Researcher: The target is a DUF3126 domain-containing protein from Hyphomicrobiales: MTHELYRVIRLLERERIHYRLDRHRDDSIMVTATLVGERIEIDVFEDGHIEYSRFRGSEDVEDDVALLEALFREEGKE

The starting binder is a nanobody: EVKLVESGGGLVQPGGSLRLSCAASGFTDGTLFEGWYRQTPGKQRDLVADIFFSDATNYGDSVKGRFTISRDNTKNTVYLQMNSLKPEDTAVYYCARSVLRGGALYTYWGQGTQVTVSS

Modelled complex:
């Protein structure tokens, strides 16, 4: 049985997302995932339940998704 | 090509119920959040509810206890069950899917479905 903490960490690592682990409470570990334009705080509790908060920049727009994808892909890298 | 198609909106009396559906197609791996937002004219889109990849959920304060988000991965569909509807819930409801790619979270939106709560 895989604890939810490891499910979260494995997803972040597979997707190459920078994260850190912090322990501020005896009953949980906080996983902070840092993304372009968003930070997500994921509290993983000892019993496995999860609570999360999303902190988004006010400048994110839908049309920028396609532009950011083009910028990040760097066509010459294959 | 990715698509999100909402359905289930309409006109309903106060106290009534509606169930919204959002069928997704064309998405690959990397979905971190699926959810619903709503917007009234002249205001920003507000979170109604979302589901994290682990099935954890969040709700906007004004809908807690009345709305339930759920997901059927075999149909690639997200639902919003809206109970005890109030005139204040009148809005265009948008489904959203946020996908991880290259260190960024990209949000895709449907075209929206109108929900009107009026006597």

With each chain numbered sequentially rather than by an antibody scheme, how does it sit?

Modeller: All structures and binding outcomes here are predicted, not measured. The binder's Phe33 in CDR1 and Asp50, Phe52, Ala56 and Asn58 in CDR2 surround Tyr52 on a target strand, and Asp50 forms a salt bridge with target Arg54. Binder Phe53 rests on the target's first helix, while CDR3 reaches target Leu35, Val36 and Leu68.

Researcher: What would you expect from the binder mutations Phe53→Leu and Tyr106→Leu?

Modeller: Expect weaker binding, so the starting design remains the incumbent. In CDR2, Leu53 keeps target Leu11 but loses Arg7 and Val8; in CDR3, Leu106 still meets target Leu68. Reduced helix coverage may matter, but neither mutation is isolated.

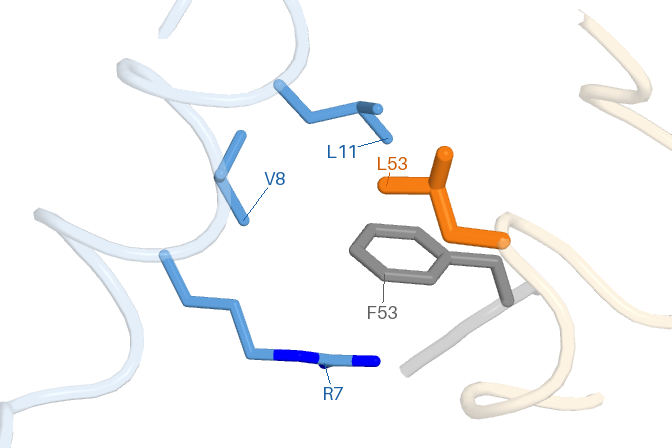
Phe53→Leu, with the old side chain gray, the new one orange, and target Arg7, Val8 and Leu11 blue. Only one of the repeated predictions is pictured each time, with dashes for its possible hydrogen bonds; a bond that most other predictions lack is treated as absent in the text.

Researcher: With Asp50→Gln and Ala104→Leu, is binding tightened or loosened?

Modeller: Seemingly neither, as modelled, and the incumbent stays. Gln50 retains a hydrogen bond to target Tyr52 but gives up the salt bridge, while CDR3's Leu104 adds target Phe72. The pose shifts and backbone hydrogen bonds rearrange, so gains may offset losses.

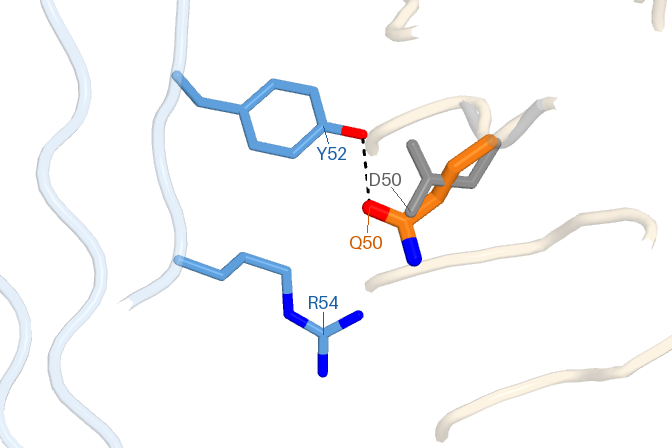
Asp50→Gln beside target Tyr52 and Arg54, with the old binder overlaid on the new pose.

Researcher: How do Asp50→Arg and Ile51→Asn alter the interaction?

Modeller: The predicted interaction is diminished, and no reliable pose emerges. Binder Ile51 only grazes target Tyr52, whereas Asp50 pairs with target Arg54. Arginine there might repel that partner, though losing isoleucine could also unsettle CDR2.

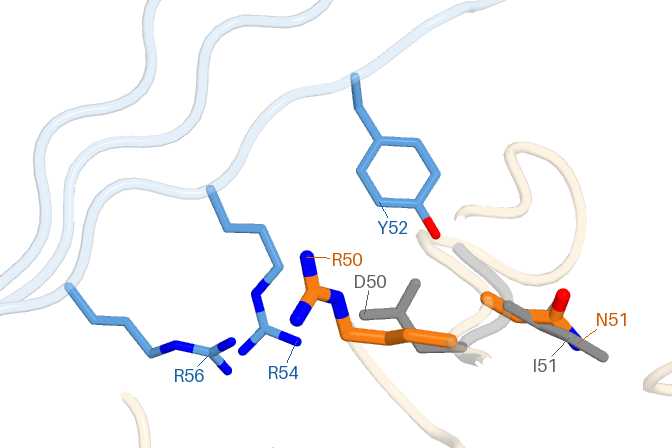
Asp50→Arg and Ile51→Asn laid onto the earlier pose, with target Tyr52, Arg54 and Arg56.

Researcher: Could Phe33→Ser with Phe53→Tyr boost binding?

Modeller: No, predicted binding falls sharply, and the binder's placement becomes uncertain. Serine removes a ring that lies against target Ile40, Tyr52 and Arg54, while tyrosine adds a hydroxyl where Phe53 meets target Val8 and Leu11. Either could spoil hydrophobic packing.

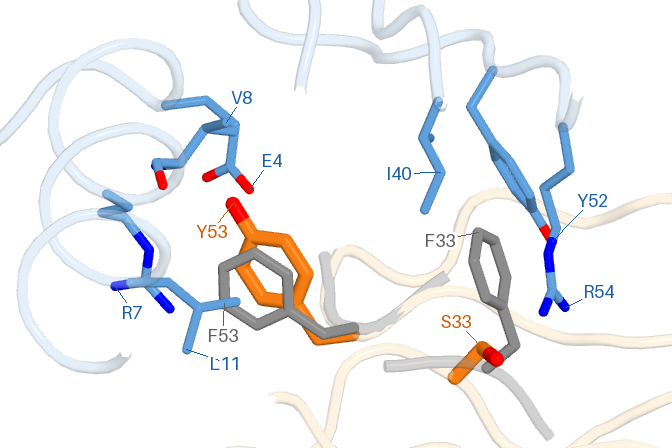
Phe33→Ser and Phe53→Tyr with target Arg7, Val8, Leu11, Ile40, Tyr52 and Arg54.

Researcher: I'm considering ordering Ser54→Ala with Tyr106→Leu. Does it bind better or worse than the incumbent?

Modeller: Better; predicted binding improves, and both mutations carry forward. Leu106 touches target Phe72 as well as Leu68, and binder Phe52 gains target Val8. Ala54 in CDR2, like serine, only skims the target. Added hydrophobic contact plausibly helps, though the credit cannot be divided.

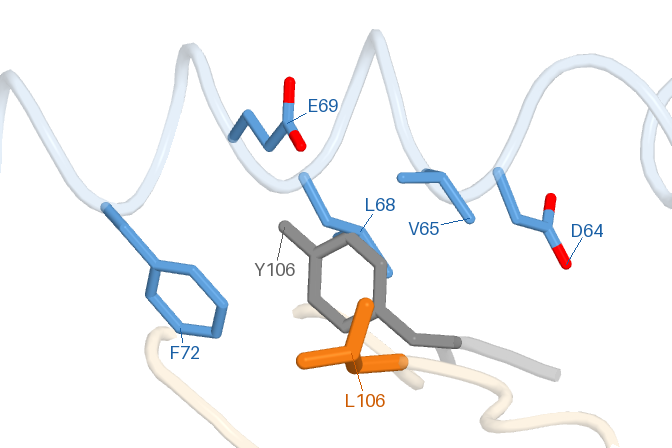
Tyr106→Leu with target Asp64, Val65, Leu68, Glu69 and Phe72.

Researcher: What should I expect from Phe52→Leu and Phe53→Leu?

Modeller: Expect much weaker binding, without a dependable pose. In the incumbent, Phe52 spans target Val8, Ile42, Ile50 and Tyr52, with Phe53 alongside on the helix. Two leucines may be unable to fill the space of two rings.

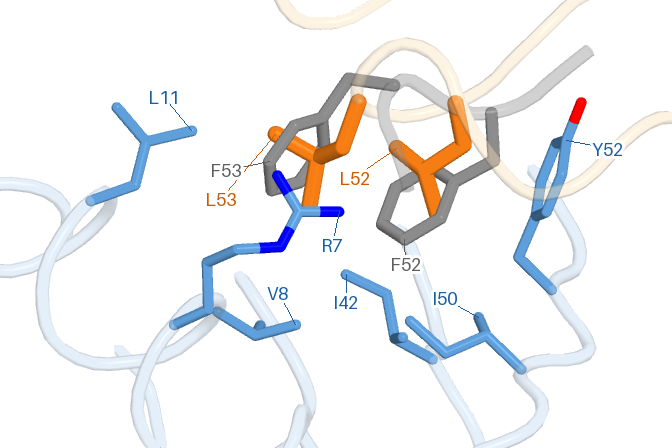
Phe52→Leu and Phe53→Leu with target Arg7, Val8, Leu11, Ile42, Ile50 and Tyr52.

Researcher: Do Asn58→Trp and Arg101→Leu tighten or loosen binding?

Modeller: They loosen it, by the look of the prediction. Trp58 still lies against target Tyr52 but lacks asparagine's side-chain hydrogen bond to its backbone. In CDR3, Leu101 loses arginine's contact with target Phe72, and the pose shifts. Either loss could be responsible.

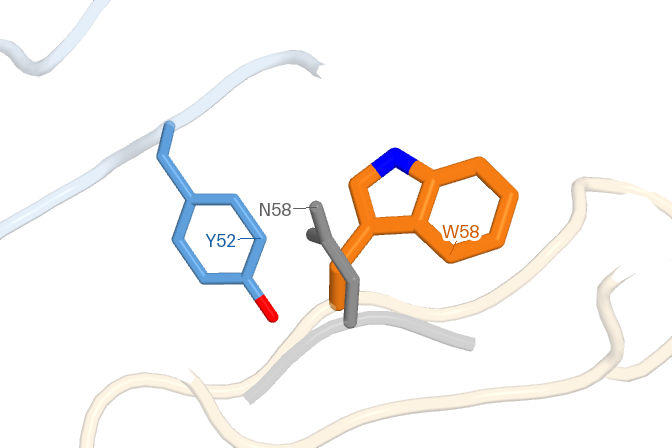
Asn58→Trp beside target Tyr52.

Researcher: How does Leu106→Phe alter the interaction?

Modeller: It leaves predicted binding about the same, so leucine stays. The ring keeps target Leu68 and Phe72 and adds Glu69, suggesting leucine already covers the useful hydrophobic surface.

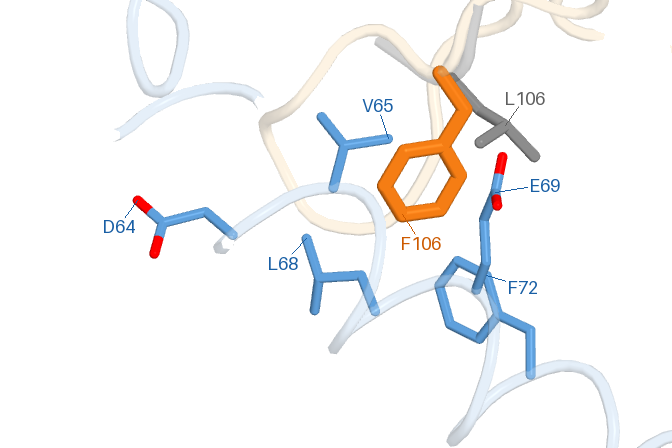
Leu106→Phe with target Asp64, Val65, Leu68, Glu69 and Phe72.

Researcher: Could Phe53→Glu with Asn58→Phe boost binding?

Modeller: No, it is expected to reduce binding greatly, and no trustworthy pose results. Glutamate would bring charge toward target Val8 and Leu11, while phenylalanine's side chain cannot hydrogen-bond to the target backbone. Both are plausible costs.

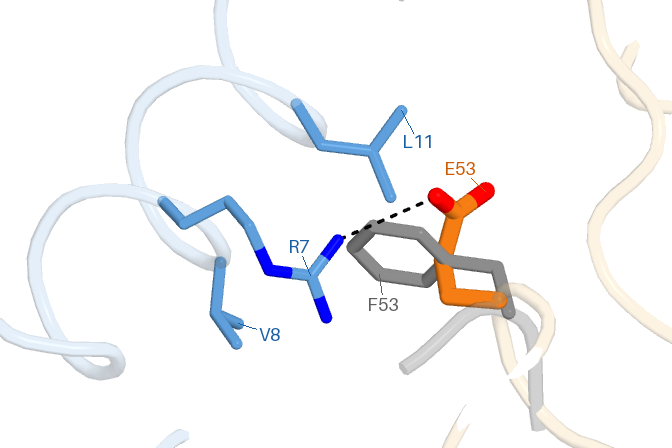
Phe53→Glu with target Arg7, Val8 and Leu11.

Researcher: If I order Ser98→Asp with Gly102→Asp, is that design better or worse?

Modeller: Better; computed binding improves, making this the incumbent. In CDR3, Ser98 only brushes target Arg54, whereas Asp98 forms a salt bridge with it. Binder position 102 makes no lasting contact either way, so the bridge is the likelier explanation, although it isn't isolated.

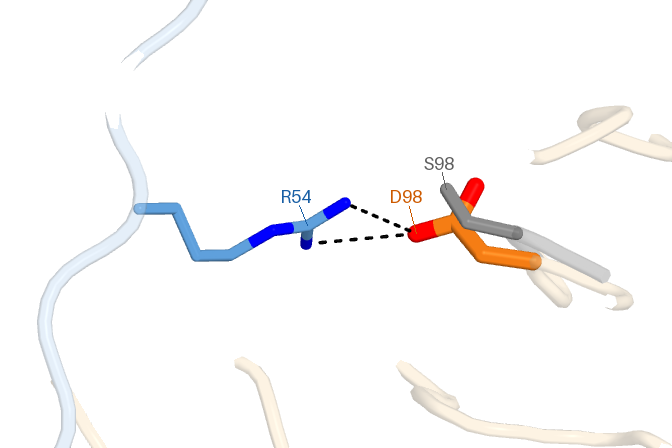
Ser98→Asp beside target Arg54.

Researcher: What would you expect from Asp55→Pro and Gly103→Gln?

Modeller: Expect weaker binding. In CDR3, Gln103 keeps the backbone hydrogen bond with target Val36, adds one to Arg16's backbone and touches Ile17. In CDR2, Pro55 newly grazes target Arg7, and Asn58 loses its bond to the target Tyr52 backbone. That disturbance may outweigh the gains.

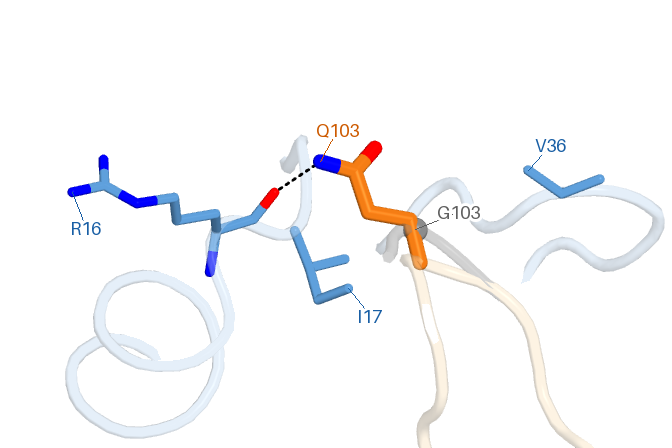
Gly103→Gln with target Arg16, Ile17 and Val36.

Researcher: With Ala54→Glu and Gly103→Met, is binding tightened or loosened?

Modeller: Greatly loosened, as modelled. Met103 adds target Ile17, but Glu54 loses alanine's light contact with target Glu4 and Ile50. Binder Asp55 now sits near that Glu4, and Asn58 again loses its bond to the target backbone. Charge repulsion may contribute.

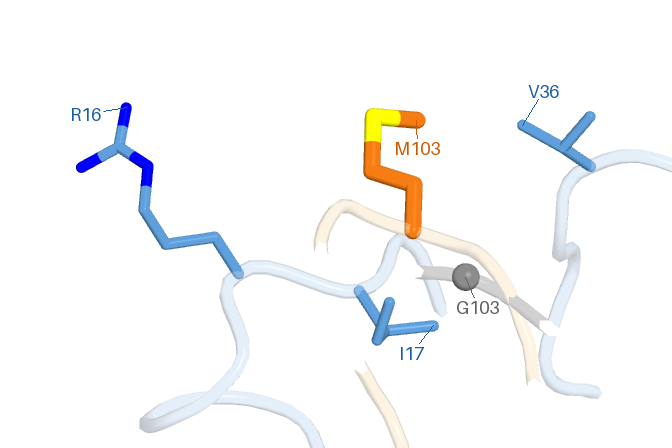
Gly103→Met with target Arg16, Ile17 and Val36.

Researcher: What does Ala56→Leu do to the interaction?

Modeller: The predicted interaction is diminished. Leu56 keeps target Ile50 and Tyr52 and adds a backbone hydrogen bond, but the binder shifts. Despite new contacts elsewhere, its Phe52 leaves target Ile50, its Phe53 leaves target Val8, and its Asn58 loses the bond to the target backbone. Leucine seems too bulky for the original fit.

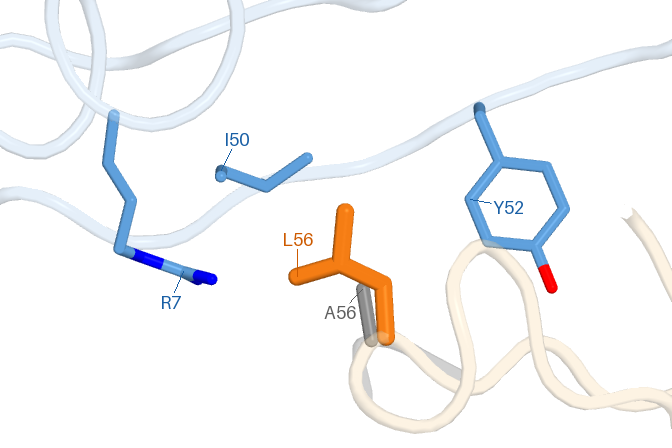
Ala56→Leu with target Arg7, Ile50 and Tyr52, the old binder overlaid on the new pose.

Researcher: Could Ala104→Gly boost binding?

Modeller: No, predicted binding stays level, and alanine is kept. Glycine only skims target Leu35 and Val36, so alanine's packing against Val36 probably contributes little.

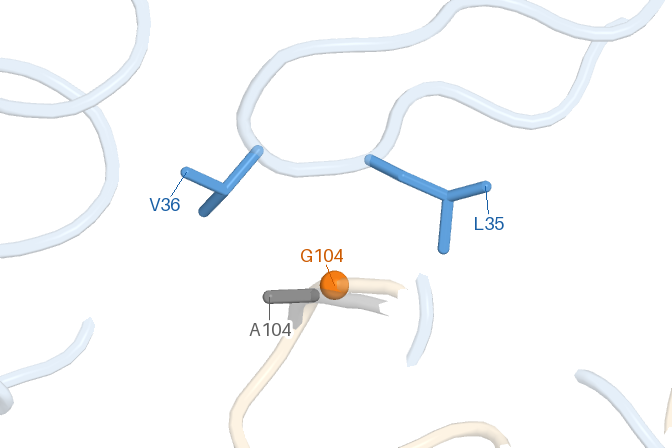
Ala104→Gly with target Leu35 and Val36.

Researcher: Would ordering Asn58→Tyr give me a better or worse binder?

Modeller: Far worse; predicted binding drops steeply. Tyr58 still rests on target Tyr52 and bonds to it through its own backbone, but asparagine's side-chain bond to the target backbone disappears. This lone mutation suggests that bond matters, though added bulk may also hurt.

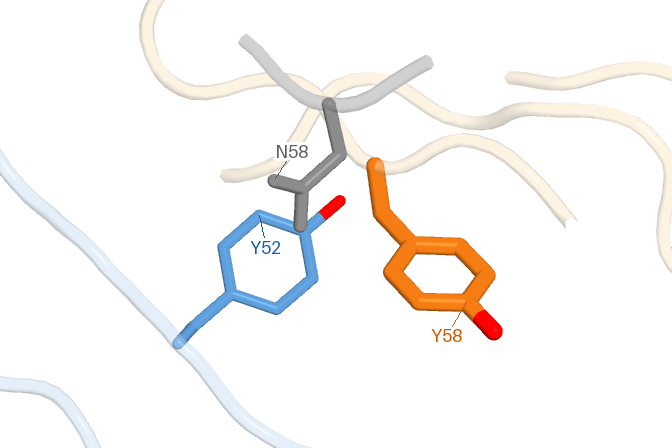
Asn58→Tyr beside target Tyr52.

Researcher: What would you expect from Phe53→Leu alone?

Modeller: Expect stronger binding, and it becomes the incumbent. Leu53 keeps target Leu11 and releases Arg7 and Val8, while binder Ala54 settles against target Glu4 and Ile50. The smaller residue may let CDR2 sit closer. The earlier design with Leu53 and Leu106 lacks Ala54, Asp98 and Asp102, so context, more than helix coverage, apparently decides the outcome.

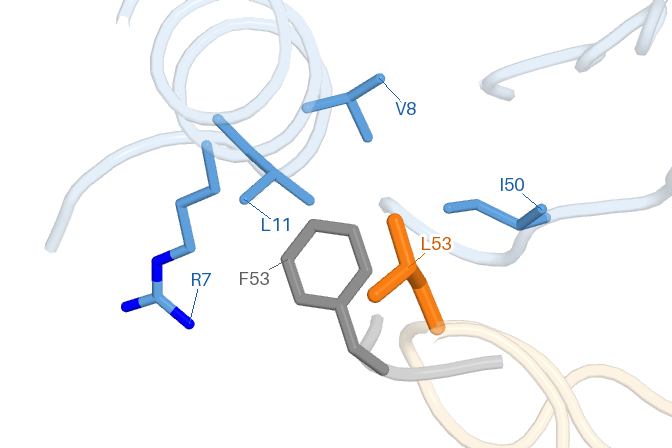
Phe53→Leu with target Arg7, Val8, Leu11 and Ile50.

Researcher: With Asp98→Ser and Leu106→Tyr, is binding tightened or loosened?

Modeller: Greatly loosened, according to the prediction. Ser98 forfeits the salt bridge to target Arg54, Tyr106 trades packing on target Phe72 for a glancing contact with Leu71, and the pose moves. Either reversion, or both, could explain the drop.

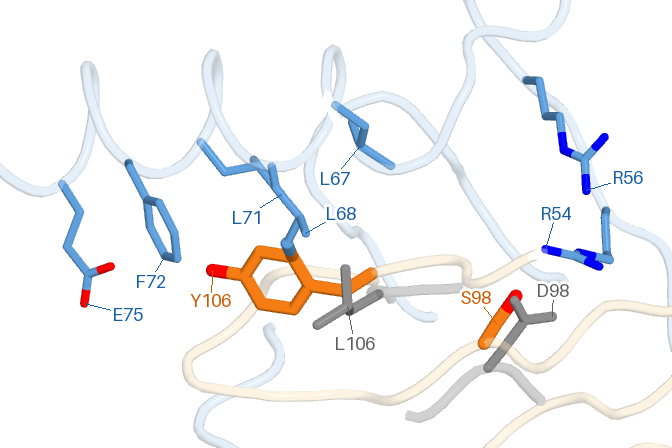
Asp98→Ser and Leu106→Tyr with target Arg54, Leu68, Leu71 and Phe72.

Researcher: Which design is best overall?

Modeller: The one carrying Phe53→Leu, Ser54→Ala, Ser98→Asp, Gly102→Asp and Tyr106→Leu. It is predicted to bind far better than the start, with moderate confidence in its interface: EVKLVESGGGLVQPGGSLRLSCAASGFTDGTLFEGWYRQTPGKQRDLVADIFLADATNYGDSVKGRFTISRDNTKNTVYLQMNSLKPEDTAVYYCARDVLRDGALLTYWGQGTQVTVSS

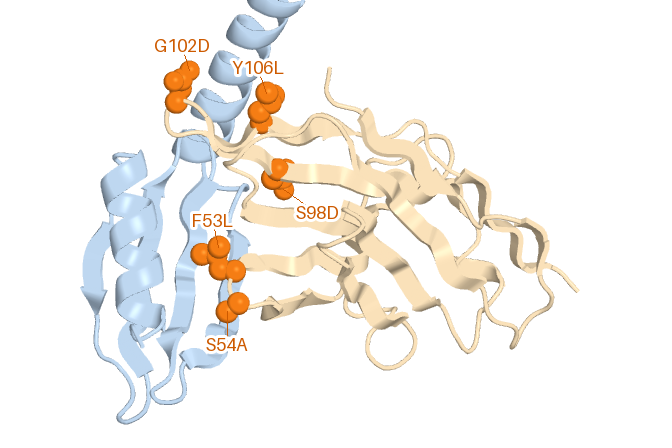
The final complex, with the target pale blue, the binder pale orange, and side chains that differ from the start as orange spheres.

Researcher: What does this target want from a binder?

Modeller: The predictions favor a close fit around target Tyr52: aromatic rings at binder positions 33 and 52, a small alanine at 56, and asparagine at 58 to bond with the target backbone. They also favor aspartates at binder positions 50 and 98 facing target Arg54, although Gln50 is tolerated alongside Leu104. The evidence for positions 33, 50, 52 and 98 comes only from paired mutations.

Against the target helices, they favor leucine or phenylalanine at binder position 106, and leucine at 53 in a design that has Phe52, Ala54 and the CDR3 aspartates. They argue against bulk at binder positions 56 and 58 and, less directly, against arginine at 50 or glutamate at 53 or 54. Extra contacts bring no predicted benefit in designs that disturb the hydrogen bonds between binder Asn58 and target Tyr52.